The target is a glycosyltransferase from Micromonosporaceae, possibly a single domain of it.

Target sequence: RAPPAPPPAPAPPPPPPPPPPPPRPTTAKGDYALILGRINPGKGQDLGARLAQQVGVPLVLAGPVGPYHRPADLTAAGDEARQNPDVRFFLDEVAPHVDGDLVRWVGTVAGQERDDLLAGARATLFPLRWEEPGGTAVVESLALGTPVVATSRGCLPELIEHGRTGLLTKDEEELGELLLAASLLDPGECRREAAVRFTPAVMAREYVRLYDQVRRRVPARHLQPA

Starting nanobody, numbered sequentially like the target: QVQLQESGGGLVQAGGSLRLSCAASEHTFSTYNLGWFRQAPGKEREFVAAINWSGDFAYYADSVKGRFTISRDNAKRTQYLQMSSLKPEDTAVYYCAAVLGRRGALRAEQYDYWGQGTQVTVSS

Predicted structure:
Amino acid sequence: RAPPAPPPAPAPPPPPPPPPPPPRPTTAKGDYALILGRINPGKGQDLGARLAQQVGVPLVLAGPVGPYHRPADLTAAGDEARQNPDVRFFLDEVAPHVDGDLVRWVGTVAGQERDDLLAGARATLFPLRWEEPGGTAVVESLALGTPVVATSRGCLPELIEHGRTGLLTKDEEELGELLLAASLLDPGECRREAAVRFTPAVMAREYVRLYDQVRRRVPARHLQPA
Amino acid sequence: QVQLQESGGGLVQAGGSLRLSCAASEHTFSTYNLGWFRQAPGKEREFVAAINWSGDFAYYADSVKGRFTISRDNAKRTQYLQMSSLKPEDTAVYYCAAVLGRRGALRAEQYDYWGQGTQVTVSS
């Protein structure tokens, strides 16, 4: 015969409070997702746009298409623009999903506008098709309080703590659902984690370690976290 | 100050269904993200499902996806976990939990308020 139900067991005592996060950006969180970077097949903007449409999440694509930094520049270029393979990728695979309403391409952003766009996003999306050795945009997203949703490739599992600072998946068809779930992540945790893990000193040591590994041997595709 | 009380647990055969409820005492229930966690004997407490404060989306652990559904009724200050296609591996004490909206809801340490737990036992 089973004993009485076990006593209510609150979670173990919470860990000591983490240090306060850096000052919050002034930009309020919106409901859009953001893909920040040059538009090309490896960055997966076509996949990201399709999946955002399927789940009804607004998506902003920020970055150049080939040499074109503004939508008007690409439009003005006419058919000659198709000589660039990234322009063909955009026009053939991404643009069918860009409706100017739910999915928008805004061109290249810089400075405060870039920071505001990152800080205001519900999540940044990295639907990467290739291994990505660096993660500057990931670190910047976290530092500005924006969780990361990504395919689980390369160094991303080392940069992102699944369920805390982002959501990772090996099944790219899950990315849309994860964009919705990203609002269940805490922007303060993202900023706090970035402030602790990605100081200039820590990043400098990691770059030196990676550089030494590359110099001494055949490519190291899956570098271990520190 | 939120008090949470689970109900609906019990013994069920594998393949069966069960609906857990979690009633809250607080008038501001609609400002909370809500979750379900479970703890099997000898194991750590694990995430099962969460639903945001407005109820317009939910997230599930891989082990229960497609079989469990979390929902909320803010007017009744109650959340639900509908469990279907139950397996012996689902046997655990199930806890409901709450945390203010816009805070994290996918990890147990993020939650401020916890219910007492309700036992679910799935026999083969």

All structures and binding effects here are computed, and only experiments could confirm them.

The binder's R103, in CDR3, just grazes the target's L184 and D186. With R103E, would the binder be predicted to hold on more firmly? No, less firmly, and the variant has no reliable pose. A negative charge beside the acidic D186 is a likely cause. The starting design remains the parent, the best so far and the base for the next change.

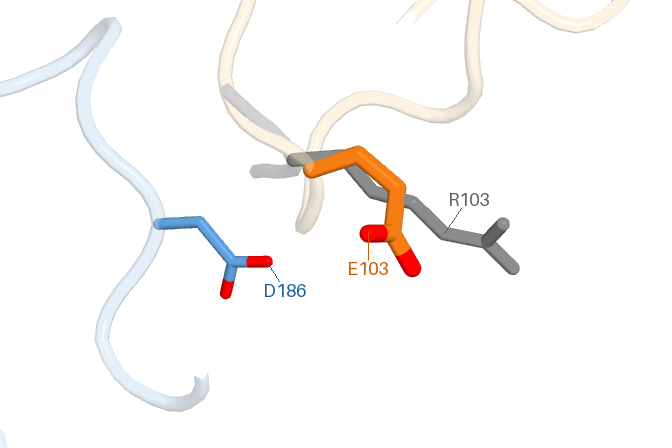
R103E beside the target's D186, with the old side chain in gray, the new one in orange and the target in blue. Here and below, any dashes link polar atoms that lie close in one sampled model; the description keeps to bonds found in a majority of the models.

Also in CDR3, L106 rests against the target's G163, L184 and L185. If L106I were made, would you expect a stronger or weaker binder? Weaker, the prediction says, with no dependable placement. Isoleucine is just as hydrophobic but branches closer to the backbone, so shape probably matters here.

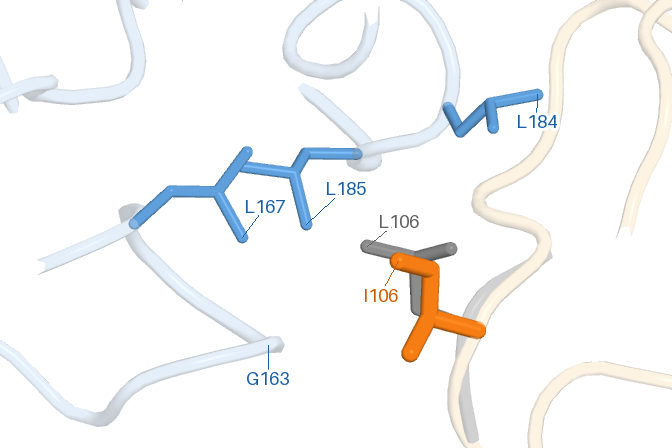
L106I overlaid on the parent's pose, with the target's G163, L167, L184 and L185.

S54, in CDR2, makes no lasting contact with the target. Does S54D leave predicted binding intact? Yes, essentially untouched. The pose shifts, but the aspartate finds no partner either, which may be why its charge matters little. The parent keeps serine.

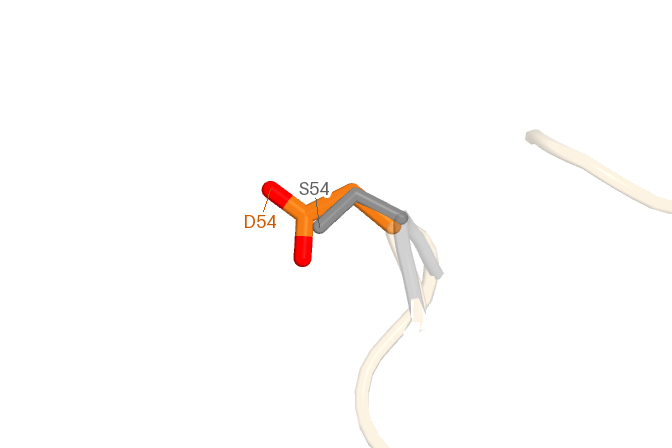
S54D, with no target residue near enough to be drawn.

Y59, in CDR2, lies against L178 and A181 on a target helix. Does the Y59K variant gain or lose predicted affinity compared with the parent? It loses affinity, and its position on the target becomes uncertain. A flexible, charged lysine probably covers these nonpolar residues less well than a flat ring does.

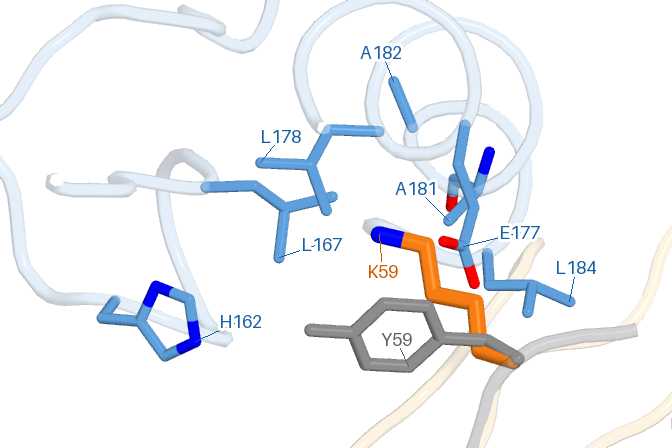
Y59K overlaid on the parent's pose, near target residues including E177, L178, A181 and L184.

E109, in CDR3, has no steady partner on the target. Is any binding penalty predicted from E109D? None; it's a bonus. The pose shifts, D109 forms a salt bridge with the target's R164, and the binder's Q110 gains a hydrogen bond to the target's E189. The shorter side chain may hold the same charge in a more useful place. This variant becomes the parent.

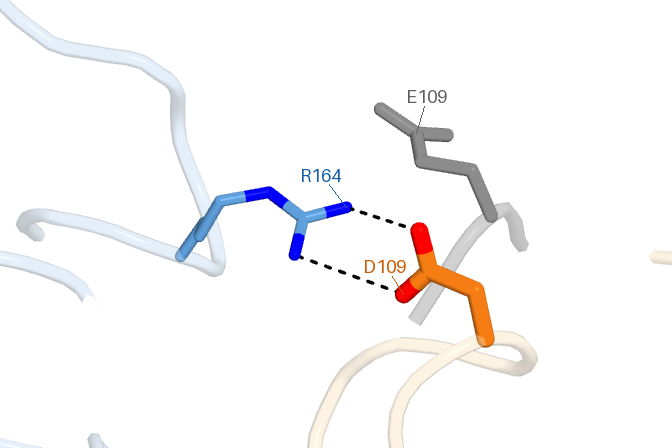
E109D with the target's R164.

In this parent, L106 still contacts the target's G163, L184 and L185. Should you prioritize L106F when choosing which binders to make? No, predicted binding falls sharply, and no trustworthy pose emerges. The larger ring may be hard to accommodate as this parent sits on the target.

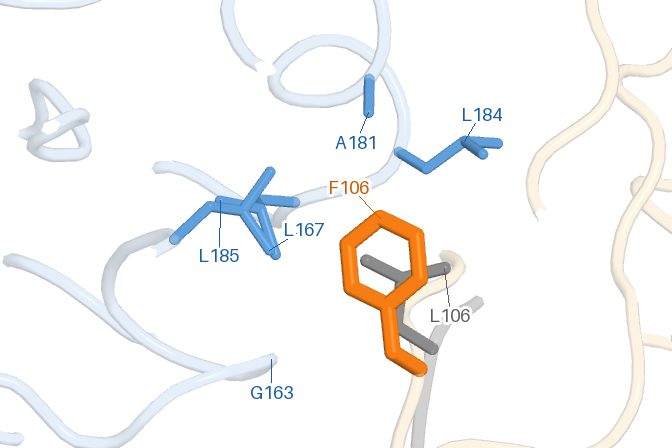
L106F overlaid on the parent's pose, with the target's G163, L167, A181, L184 and L185.

Y113, at the end of CDR3, does not consistently touch the target. Would Y113L give a firmer modelled hold? No, a far looser one, without a reliable pose. Target contacts don't explain this; the tyrosine may support the loop's own shape.

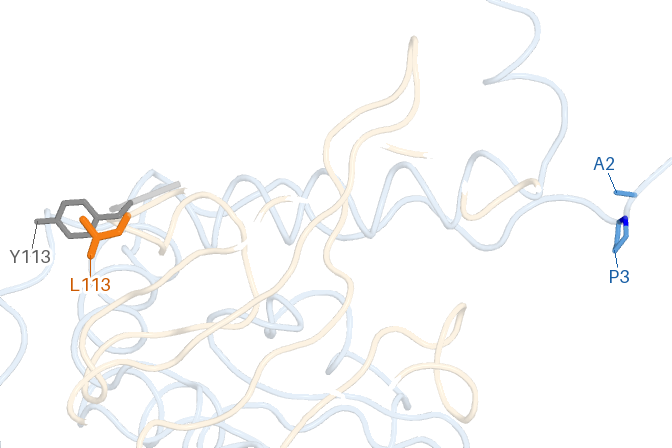
Y113L with the target's A2 and P3.

R107, in CDR3, forms a salt bridge with the target's E161 and lies against G163 and R164, close to the latter's positive charge. Would you expect R107Y to make a stronger or weaker binder? Much weaker, by prediction, and the variant cannot be placed with confidence. Tyrosine gives up the salt bridge, and its rigid ring may fit poorly against this target loop.

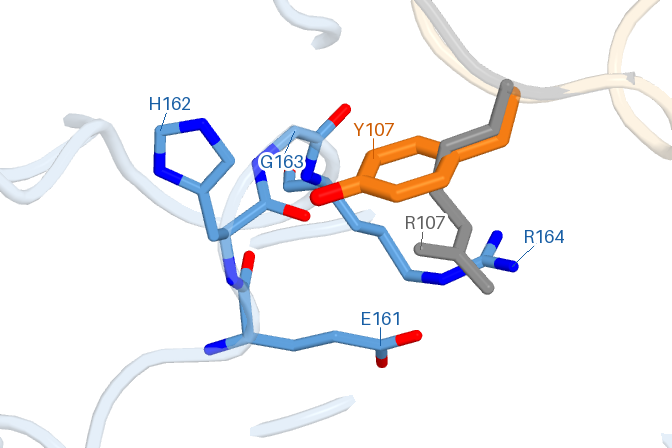
R107Y overlaid on the parent's pose, with the target's E161, H162, G163 and R164.

G104, in CDR3, lightly brushes the target's L184, L185 and D186. Does predicted binding survive G104E? No, it is badly impaired, and the pose is uncertain. Glutamate adds bulk where there was no side chain, may restrict the loop's turn, and brings negative charge near D186.

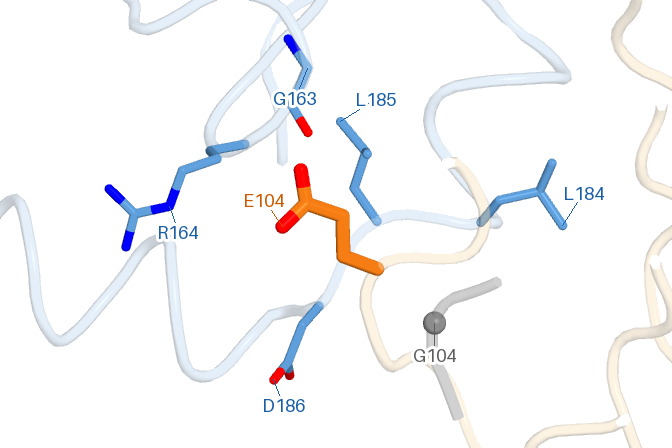
G104E with target residues including L184, L185 and D186.

A50, in CDR2, only just reaches the target's L184. Does A50V gain or lose affinity in the prediction? It gains affinity. Valine settles against L184, plausibly filling space that alanine left open. The pose also shifts: the binder's Y59 picks up contact with the target's E177, while its L106 loses contact with L185. A50V is carried forward alongside E109D.

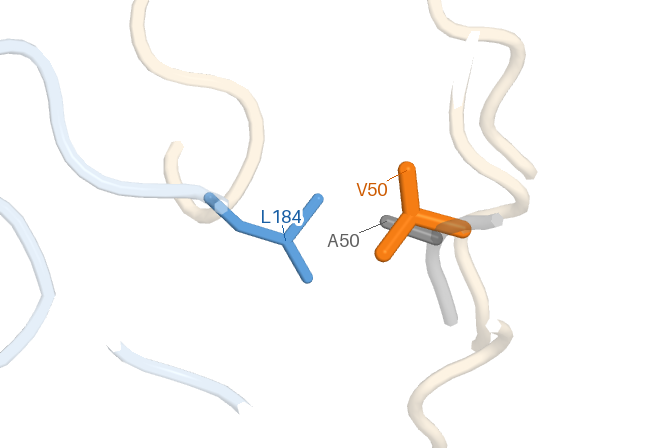
A50V with the target's L184.

The binder's L106 now touches the target's G163 and L184. Is there any predicted penalty from L106F in this setting? None, and no bonus either. The ring keeps both contacts and reaches L167, A181 and L185. Elsewhere, the binder's A105 gains contact with L184, and its Q110 gains a hydrogen bond to the backbone of G163. The same change was very costly before A50V, so the shifted pose may have made room for it. Extra contacts still bring no clear gain, and leucine stays.

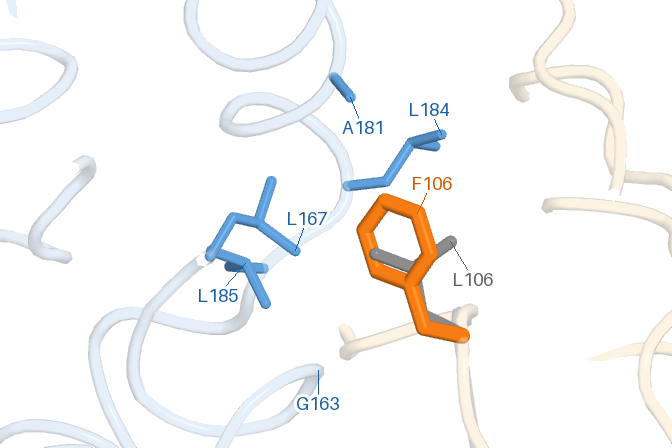
L106F with the target's G163, L167, A181, L184 and L185.

The binder's G104 now skims the target's E189 as well as L184, L185 and D186. Does G104Q deserve priority among the binders to make? No, computed binding drops steeply, leaving no dependable pose. Neutral glutamine fares badly just as glutamate did, so charge alone is an unlikely explanation. The position probably needs glycine's small size or backbone freedom.

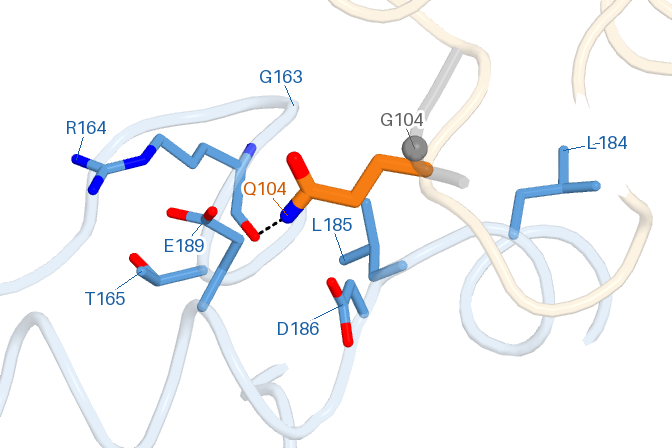
G104Q with target residues including L184, L185, D186 and E189.

Q110, in CDR3, forms a hydrogen bond with the target's E189. With Q110L, would the modelled binder grip more firmly? No, far less firmly. Leucine still touches E189 but cannot donate a hydrogen bond, which likely leaves the carboxylate with a greasy neighbor in place of a polar partner.

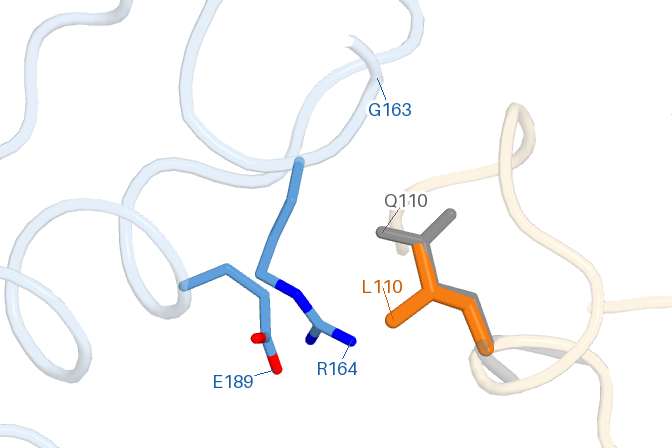
Q110L, with the parent overlaid on the variant's pose, beside the target's G163, R164 and E189.

The binder's Y59 now spans the target's E177, A181 and L184. If Y59D were made, would the predicted binder be stronger or weaker? Much weaker, with no convincing pose. Aspartate puts a negative charge near E177, but positive lysine also did poorly here, so losing the ring's broad surface is the likelier shared cause.

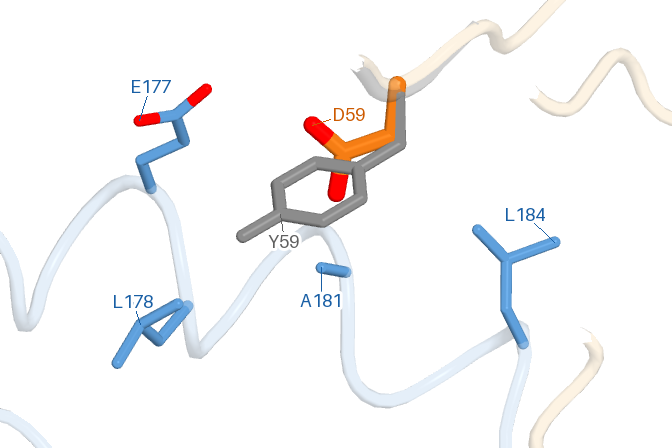
Y59D overlaid on the parent's pose, with the target's E177, L178, A181 and L184.

The binder's R107 pairs with the target's E161, hydrogen-bonds to the backbone of H162, and rests on G163 and R164, still close to that like charge. Does R107L leave predicted binding intact? Yes, and it improves it. Leucine gives up both polar bonds but keeps the contact with G163 and R164. Relief of charge repulsion may outweigh the loss. Tyrosine also removed the charge, though in an earlier parent, so leucine's smaller size or the shifted pose probably matters too. The change is kept.

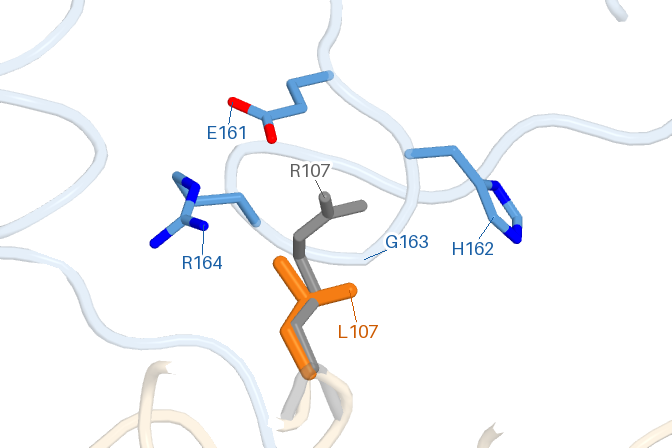
R107L with the target's E161, H162, G163 and R164.

The best design overall combines A50V, R107L and E109D. It has a confidently modelled interface and is predicted to bind far better than the starting nanobody.

Final sequence: QVQLQESGGGLVQAGGSLRLSCAASEHTFSTYNLGWFRQAPGKEREFVAVINWSGDFAYYADSVKGRFTISRDNAKRTQYLQMSSLKPEDTAVYYCAAVLGRRGALLADQYDYWGQGTQVTVSS

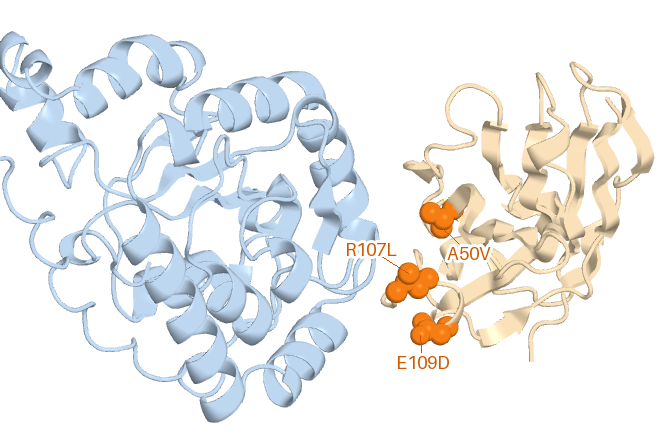
The final complex, with the target in pale blue, the binder in pale orange and the changed side chains as orange spheres.

The predictions favor a binder that covers the target's nonpolar patch around L178, L180, A181 and L184. The binder's V50, F57, Y59 and L106 all meet L184, and A105 bonds to it backbone to backbone. Position 50 does better with valine than alanine, position 59 seems to need its aromatic ring, and position 106 suits leucine, with phenylalanine tolerated only after A50V. At 107, a leucine against the target's G163 and R164 is preferred even at the cost of a salt bridge.

Around this patch, the predictions favor matched polar partners: the binder's D109 for the target's R164, Q110 for E189, and R103 for D186, a salt bridge in the final model. The binder's framework K65 also pairs with the target's E177, though it was never varied. The changes to avoid are an acid at 103, a side chain as large as glutamine at 104, a charged replacement for Y59, isoleucine at 106, tyrosine at 107, and leucine at 110 or 113, even though Y113 makes no steady contact with the target.